The residue that catches my eye on this target, a nuclear transport factor 2 family protein, is a loop glutamate that the starting nanobody's CDR3 grips by both backbone and side chain. All structures and outcomes here come from modelling, with no experiment behind them.

Target: MPQTITQTVTDYVHAMAYADEGLMRDVFDPRASIVGTFEGEIEWLSLEDFVDQMRKSERGLPDHDPAFEIMGIDKEGDSASVKLTTRFDGMDFYEYLSLLERDGSWSIVHKLYHIKP

Starting nanobody: QVQLQESGGGLVQAGGSLRLSCAASGRTFGINAMGWFRQAPGKEREFVAAINWSGGRTNYADSVKGRFTISRDNAKNTVYLQMNSLKPEDTAVYYCAAYALVKPFLFKYYWGQGTQVTVSS

In silico complex, binder last:
């Protein structure tokens, strides 16, 4: 099925919330980067590094309903950026996703995150 | 990294009350939630109660709902478990747990040493 921007973002949020490696690989380009600041240091992760952290993460509290809100989509042809807020295991994030369209499907090529205090 | 110290356990008669405390020290800035698990002899460790650090949302196991209350003191990095209407089946070692972000997308549990609660009939 072709992936819309909104469907790709929704699938990403679900993949993160449920540690679904297959779905995560479906929504990300294999060359994607995941970048942000953690404890004062810039973290530059490949998709494989990101998936490895997700896989090794211990499951949280019994209430796992993912929450997100798309704050904006800026699309130009086969390029787009999306700003969203997400909540995973009690942590809130601002996220900026860069996406490209290929063969009618949108894939994430870059994730920039900010961990909300 | 995160160190947890429980206190408040002991022997109590059925129908009585106890209040457990758990103080967190060390690298506390990554803690997302704290809570309590318990383990009776010969049984699996089971979830009891938890409280999120942001927003204060609580969750309880069905077996303790209405009898136990979890709360926190932000100034002391401490969580409390008020246990009322205690029953012999509440007898267990109670473990404090912290759920903390240790890498950007890696959450880990930290555990205390445990405190014994014994409810006599």
């Amino acid at each position: 099925m072709p992936q819309t921007i909104t469907q790709t973002v929704t699938d990403y949020v679900h993949a993160m919330a449920y540690a679904d490696e297959g779905l995560m690989r479906d929504v990300f380009d294999p060359r994607a980067s995941i970048v942000g600041t953690f404890e004062g240091e810039i973290e530059w992760l490949s998709l494989e590094d990101f998936v490895d952290q997700m896989r090794k993460s211990e499951r949280g509290l019994p209430d796992h309903d993912p929450a997100f809100e798309i704050m904006g989509i800026d699309k130009e042809g086969d390029s787009a950026s999306v700003k969203l807020t997400t909540r995973f295991d009690g942590m809130d994030f601002y996220e900026y996703l860069s996406l490209l369209e290929r063969d009618g499907s949108w894939s994430i090529v870059h994730k920039l995150y900010h961990i909300k205090p | 990294q995160v160190q947890l110290q429980e206190s408040g356990g002991g022997l109590v008669q059925a129908g009585g009350s106890l209040r457990l405390s758990c103080a967190a020290s060390g690298r506390t800035f990554g803690i997302n939630a704290m809570g309590w698990f318990r383990q009776a002899p010969g049984k699996e460790r089971e979830f009891v109660a938890a409280i999120n650090w942001s927003g204060g949302r609580t969750n309880y196991a069905d077996s303790v709902k209405g009898r136990f209350t979890i709360s926190r003191d932000n100034a002391k990095n401490t969580v409390y478990l008020q246990m009322n209407s205690l029953k012999p089946e509440d007898t267990a070692v109670y473990y404090c747990a912290a759920y903390a972000l240790v890498k950007p997308f890696l959450f880990k549990y930290y555990w205390g040493q445990g405190t014994q609660v014994t409810v006599s009939s």

Numbering runs sequentially along each chain, without an antibody scheme. That glutamate is the target's Glu58. Below, substituted residues are always the binder's and their contact partners the target's. Each variant builds on, and is compared with, the running best.

## Variant 1

This combines Ala33 to Pro (CDR1), Asn52 to Tyr (CDR2), and Tyr99 to Gly and Leu106 to Ile (CDR3). Ala33 touches Leu61, Asn52 nothing consistently, Tyr99 the Glu58–Gly60 stretch and Asp89, and Leu106 Lys56. Binding-wise, the variant is predicted to be essentially unchanged, and is dropped. Gly99 loses its contacts, while Tyr52 gains Asp63 and Gly90 and Ile106 adds Gln53, so the effects may cancel.

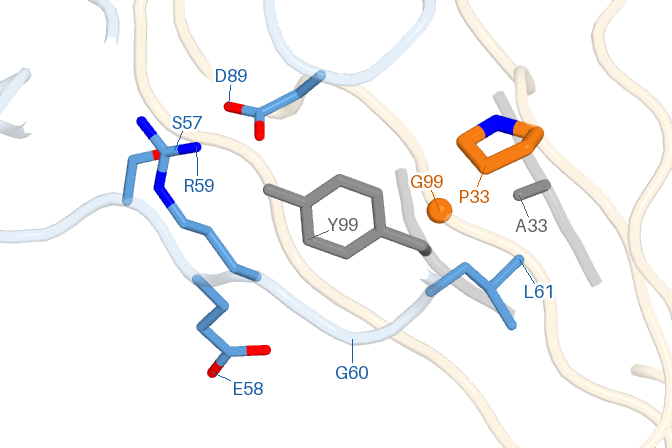
Tyr99 to Gly and Ala33 to Pro near target Glu58–Leu61 and Asp89, with old side chains gray, new ones orange and target residues blue. Dashes in these pictures mark polar contacts in a single prediction; the text goes by what most predictions agree on, which may be fewer bonds.

## Variant 2

Asn32 to Gly removes a CDR1 side chain resting on Met91. Following this substitution, the target should be bound better, according to the model, and Gly32 is kept. It only grazes Asp89–Met91, but binder Leu101 now reaches Met91, so perhaps the extra room helps.

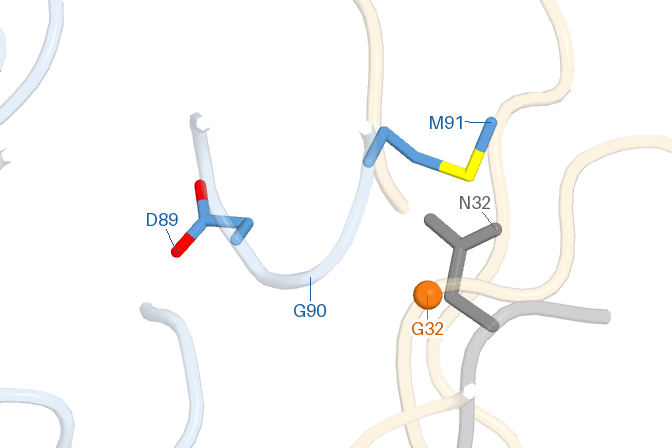
Asn32 to Gly beside target Asp89, Gly90 and Met91.

## Variant 3

Leu106 to Arg puts a charge against the target's Gln53, Lys56 and Ser57. With it, predicted binding holds steady, and leucine stays. Arginine keeps the same partners, probably through its hydrocarbon stem.

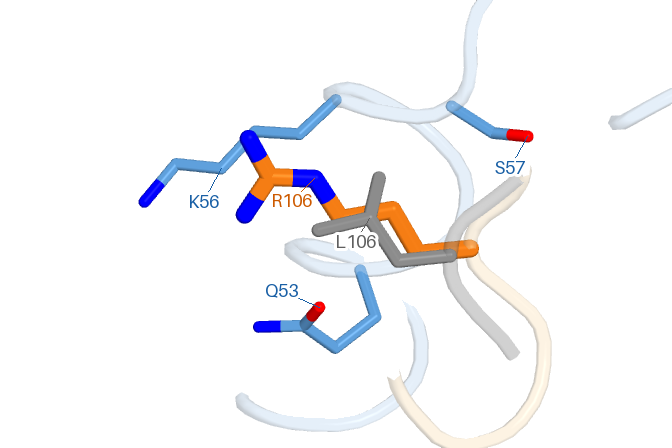
Leu106 to Arg beside target Gln53, Lys56 and Ser57.

## Variant 4

Leu101 to Tyr changes a CDR3 residue lying against Phe38 and Met91. The substitution severely compromises predicted affinity and is discarded. No reliable pose emerges; my guess is that this greasy spot cannot accommodate a larger, hydroxyl-tipped ring.

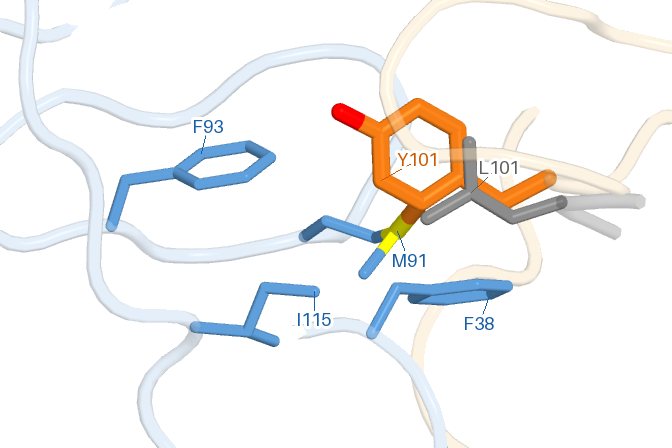
Leu101 to Tyr with target Phe38, Met91, Phe93 and Ile115.

## Variant 5

Next are Pro104 to Ile and Tyr109 to Phe, both in CDR3. Pro104 touches Phe38, Glu43 and Tyr113; Tyr109 contacts Glu58 and Leu61 and hydrogen-bonds to Arg59's backbone. The way I see it, the pair is a predicted loss for binding, so neither stays. Ile104 leaves Phe38 despite gaining other partners, and Phe109 lacks the Arg59 bond. Either could be responsible.

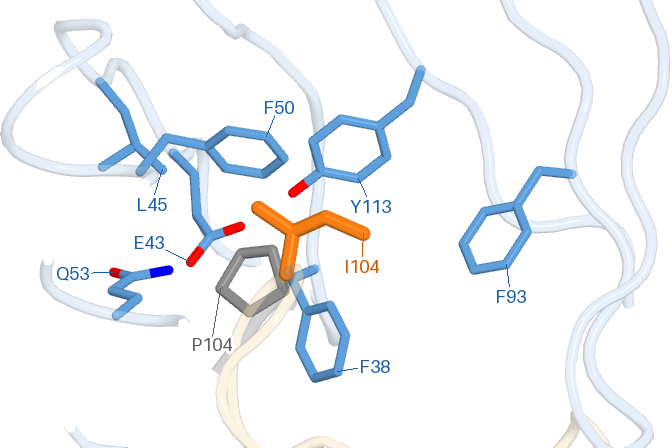
Pro104 to Ile among target Phe38, Glu43, Phe50 and Tyr113.

## Variant 6

Gly30 to Leu (CDR1) comes with Leu106 to Thr. Gly30 barely reaches Met91, while Leu106 lies along Gln53, Lys56 and Ser57. Binding-wise, the variant is predicted to be improved, and both carry forward. Leu30 covers Phe38 and Glu39, taking over from binder Phe29, and Thr106 hydrogen-bonds to Gln53's backbone. Both changes look useful, but I can't divide the credit.

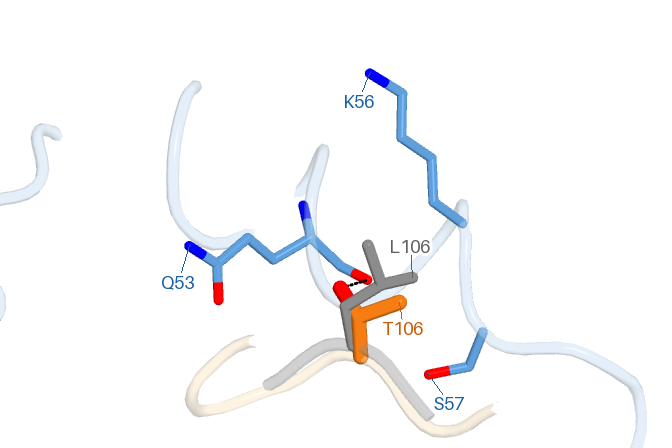
Leu106 to Thr beside target Gln53, Lys56 and Ser57.

## Variant 7

Tyr109 to His replaces a residue that contacts Glu58 and bonds to the backbones of Arg59 and Leu61. Following it, the target is expected to be bound worse, so tyrosine remains. His109 adds a hydrogen bond to Glu58, which apparently doesn't repay the loss of those two backbone bonds.

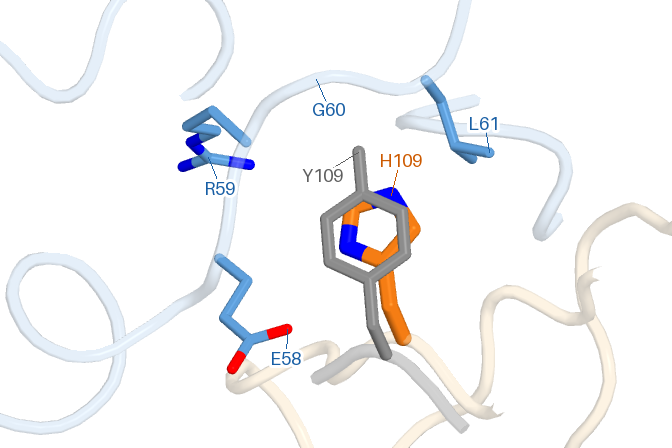
Tyr109 to His along target Glu58–Leu61.

## Variant 8

Tyr109 to His returns, alongside Tyr99 to Leu. Both tyrosines bond to the backbone of the target's Glu58–Leu61 loop, and Tyr99 also touches Asp89. With the pair, modelled binding improves, giving a new running best. Leu99 sits on Gly60 and Asp89, and His109 now bonds to Gly60's backbone as well as Glu58. Only Leu99 separates this from variant 7, so it helps in this setting, possibly by leaving histidine room to settle.

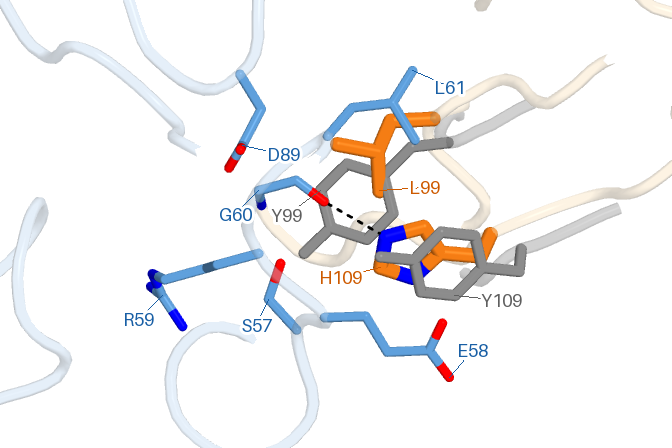
Tyr99 to Leu and Tyr109 to His near target Glu58–Leu61 and Asp89.

## Variant 9

Phe105 to His alters the CDR3 residue nestled among Met16, Ile34, Leu45, Phe50, Gln53, Lys111 and Tyr113. The substitution spares predicted affinity but isn't adopted. His105 loses Ile34, Leu45 and Lys111 while retaining the rest, including a backbone bond to Gln53. A smaller ring seems sufficient.

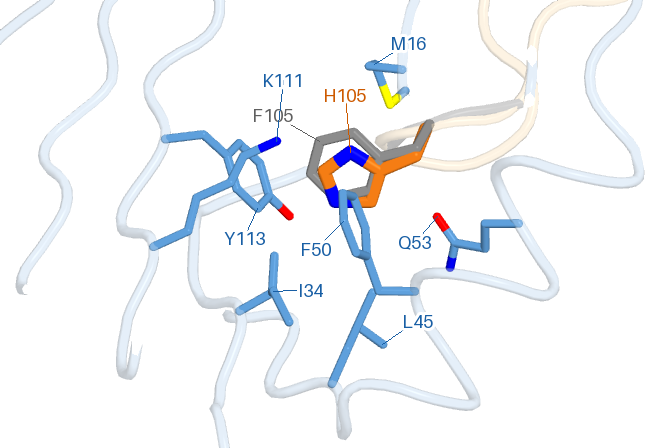
Phe105 to His among target Met16, Phe50, Gln53 and Tyr113.

## Variant 10

Lys103 to Arg and Phe107 to Leu both fall in CDR3. Lys103 leans on Gln53; Phe107 contacts Phe88, Asp89 and Met91, with backbone bonds to Ser57 and Glu58. I read the prediction as a large loss for binding, and both are dropped. Arg103 gains a salt bridge to Glu43, but Leu107 loses Phe88 and Met91. I suspect the missing ring, though it isn't tested alone.

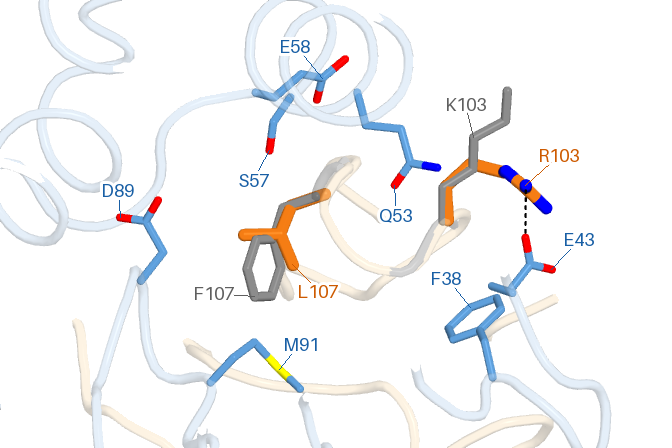
Phe107 to Leu and Lys103 to Arg near target Glu43, Gln53, Asp89 and Met91.

## Variant 11

In CDR2, Trp53 to Glu accompanies Asn59 to Arg. Trp53 shares a backbone hydrogen bond with Gly90, and Asn59 skims Asp63. Binding-wise, the variant is predicted to be badly impaired, and is rejected. Glu53 touches Gly90 without that bond, and Arg59 meets Asp63 without a salt bridge. Adding acid near the target's Asp89 and Asp92 may also hurt.

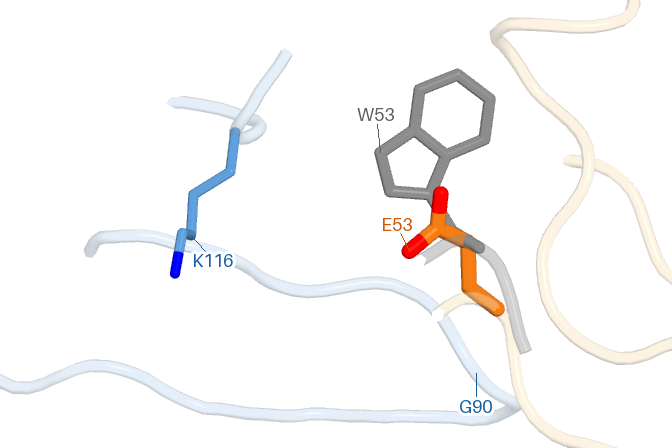
Trp53 to Glu with target Gly90 and Lys116.

## Variant 12

Here we have Arg57 to Gln (CDR2), Leu99 to Asn, Leu101 to Tyr and Phe105 to Tyr. Arg57 forms a salt bridge with Asp65, Leu99 touches Gly60 and Asp89, Leu101 touches Phe38, Met91 and Ile115, and Phe105 occupies the Met16/Phe50 pocket. Following these, the target is predicted to be bound far worse, and none survives. There is no trustworthy pose. Tyr101 could suffice to explain this, given variant 4, so the others remain unjudged.

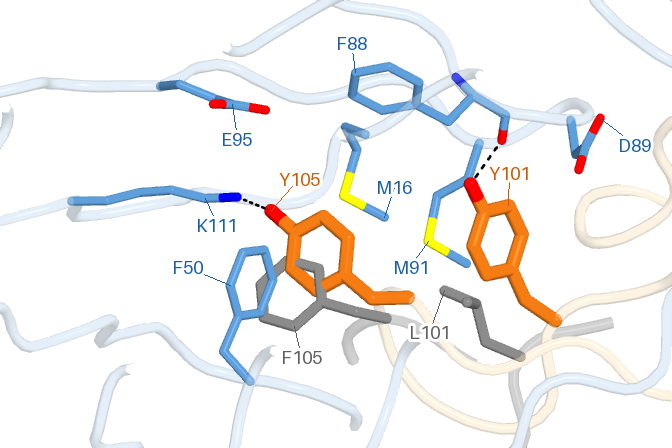
Phe105 to Tyr and Leu101 to Tyr with target Met16, Phe50, Phe88 and Met91.

## Variant 13

Arg27 to Lys (CDR1) and Leu99 to Ile are both conservative. Arg27 pairs with Glu39, and Leu99 contacts Gly60 and Asp89. With them, computed binding weakens, so the running best stands. Lys27 preserves the salt bridge, but Ile99 loses Asp89, as does binder Ala33. That slippage may matter, although neither substitution is isolated.

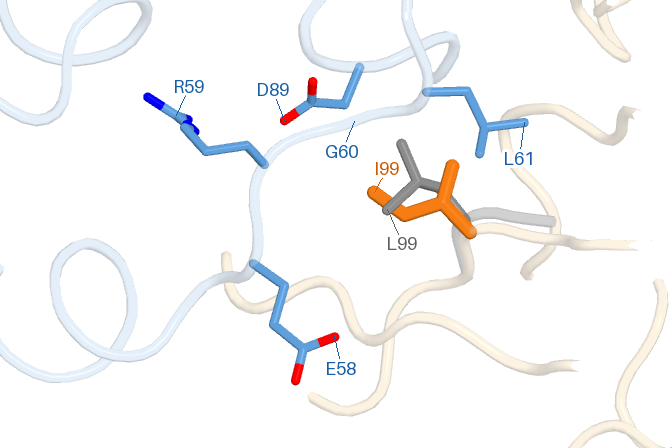
Leu99 to Ile near target Gly60 and Asp89.

## Variant 14

Leu30 to Asn and Thr106 to Gly replace, respectively, a contact with Phe38 and Glu39 and a hydrogen bond to Gln53's backbone. The pair sharply compromises predicted affinity and is set aside. Asn30 still touches Phe38 and bonds to Glu39, while Gly106 hardly reaches the target. Less hydrophobic cover and a floppier CDR3 are both plausible causes.

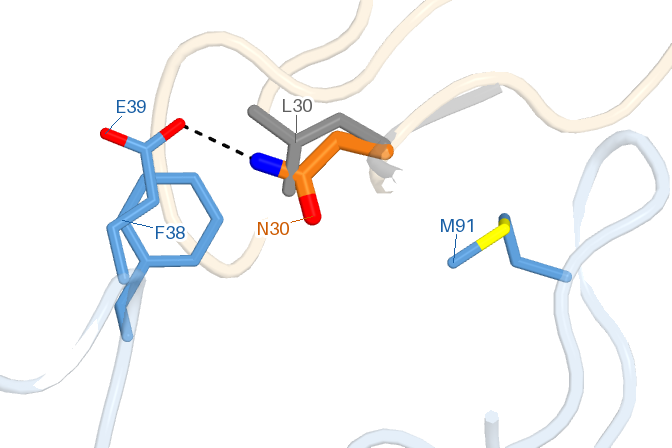
Leu30 to Asn beside target Phe38, Glu39 and Met91.

## Variant 15

Pro104 to Ile is now paired with Phe107 to Arg. The proline sits on Phe38, Glu43 and Tyr113, the phenylalanine on Phe88, Asp89 and Met91. To my eye, this is a major predicted loss for binding, and neither is kept. Ile104 trades Glu43 for Ile115, and Arg107 loses Phe88 and Met91. Its backbone bonds persist, so those apparently aren't enough.

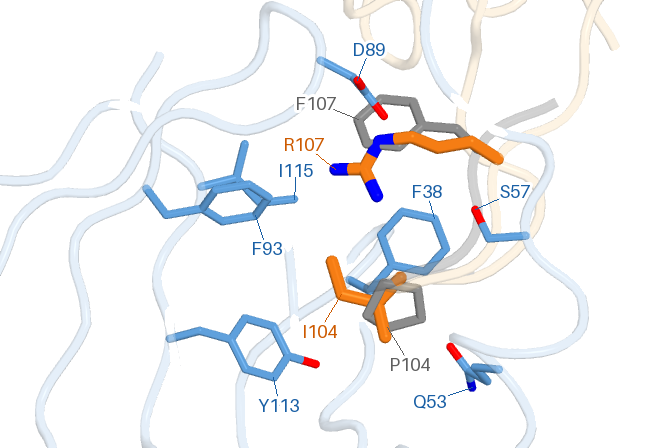
Phe107 to Arg and Pro104 to Ile near target Phe38, Asp89 and Tyr113.

## Variant 16

This takes Phe29 to Arg and Gly32 to Ser in CDR1, plus Val102 to Met and Phe107 to Asn in CDR3. Phe29 touches Glu39, Gly32 and Val102 make only glancing contacts, and Phe107 covers Phe88, Asp89 and Met91. Binding-wise, the modelled variant is impaired, and it goes no further. Arg29 gains a salt bridge to Glu39 and Ser32 bonds to Asp89's backbone, but Asn107 keeps only its backbone bonds. The lost packing probably outweighs the polar gains.

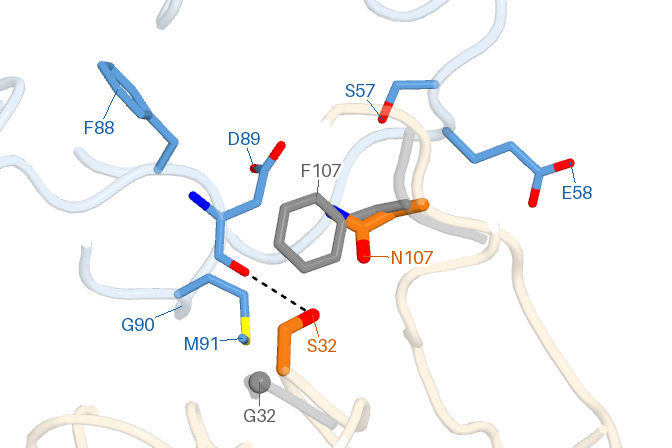
Phe107 to Asn and Gly32 to Ser near target Phe88–Met91.

## Variant 17

The substitutions are Phe29 to Ser, Gly55 to Thr (CDR2), Leu99 to Ile and Phe105 to His. Phe29 touches Glu39, Gly55 has no stable partner, Leu99 touches Gly60 and Asp89, and Phe105 fills its pocket. Following these, the target is predicted to be bound better, and all carry forward. Ser29 leaves Glu39, Thr55 reaches Arg87, and Ile99 spans Arg59, Gly60 and Asp89, unlike in variant 13. His105 was neutral alone, so the gain may come from the others or the combination.

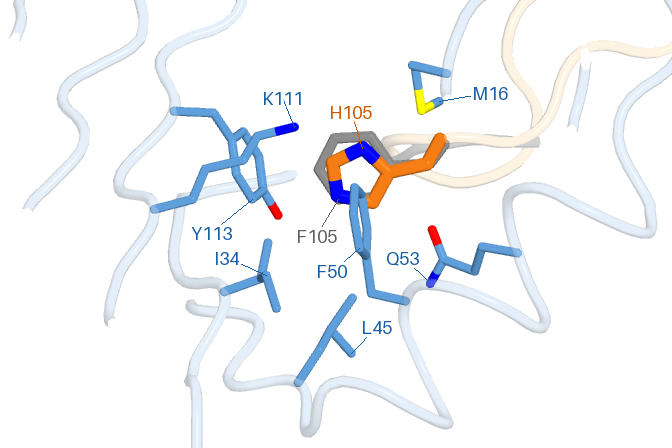
Phe105 to His with target Met16, Phe50, Gln53 and Tyr113.

## Variant 18

Gly35 to Ser (CDR1) joins Ile99 to Ala. Gly35 brushes Leu61, and Ile99 contacts Arg59, Gly60 and Asp89. With these, predicted binding weakens greatly, and both are discarded. Ala99 retains only Asp89, and binder His109 loses its Gly60 bond. Since Gly99 was tolerated in variant 1, any need for bulk here presumably depends on the neighbours; Ser35 could also be responsible.

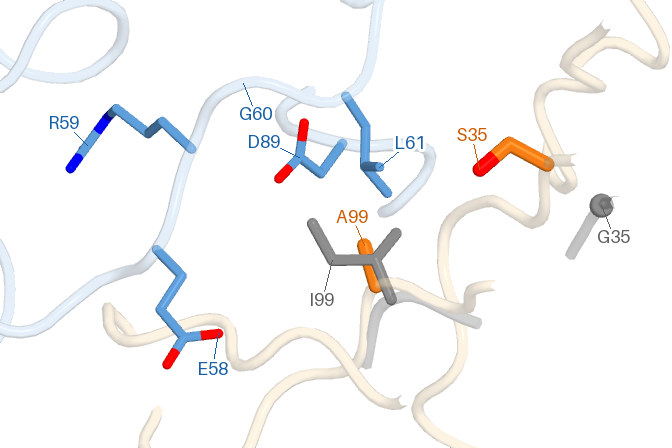
Ile99 to Ala and Gly35 to Ser near target Glu58–Leu61 and Asp89.

## Variant 19

Pro104 to Lys and Phe107 to Leu change the residues facing Phe38, Glu43 and Tyr113, and Phe88, Asp89 and Met91, respectively. The pair heavily compromises expected affinity and is rejected. Without a dependable pose, I can only suggest that a flexible, charged residue among aromatics compounds the loss of the ring at 107.

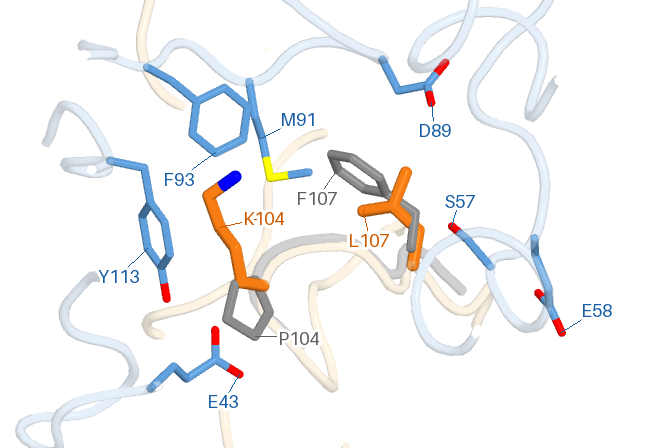
Pro104 to Lys and Phe107 to Leu with target Glu43, Met91 and Tyr113.

## The overall best

Variant 17 comes out on top, with a confidently modelled interface and predicted binding far better than the start's.

Final sequence: QVQLQESGGGLVQAGGSLRLSCAASGRTSLIGAMGWFRQAPGKEREFVAAINWSTGRTNYADSVKGRFTISRDNAKNTVYLQMNSLKPEDTAVYYCAAIALVKPHTFKHYWGQGTQVTVSS

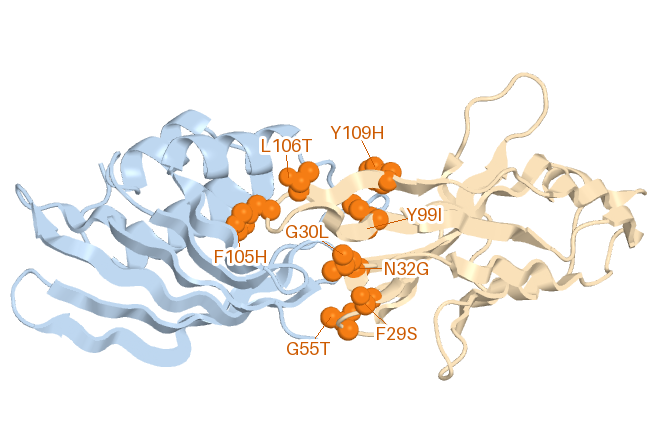
The final complex, with the target pale blue, the binder pale orange and side chains that differ from the start as orange spheres.

## What this target wants

The predictions favor a CDR3 with hydrophobic contacts flanking backbone hydrogen bonds to the target's Gln53, Ser57 and Glu58. On the binder, they favor Leu101 against Phe38 and Met91, Pro104 against Phe38 and Tyr113, and Phe107 against Phe88 and Met91. The evidence for the last two comes only from combined substitutions. Position 105 accepts either phenylalanine or histidine.

Along the target's Glu58–Gly60 loop, the models prefer His109 when paired with leucine or isoleucine at 99. Elsewhere, Gly32 helps on its own, while hydrophobic Leu30, hydrogen-bonding Thr106 and Thr55 arrive in improved combinations.

On these predictions, I would avoid tyrosine at 101, replacing Pro104 or Phe107, and the pairings of Asn30 with Gly106, Glu53 with Arg59, and Ser35 with Ala99. Neither variant that loses the ring at 107 while gaining a salt bridge through another substitution comes out ahead, so I wouldn't trade that packing for charge.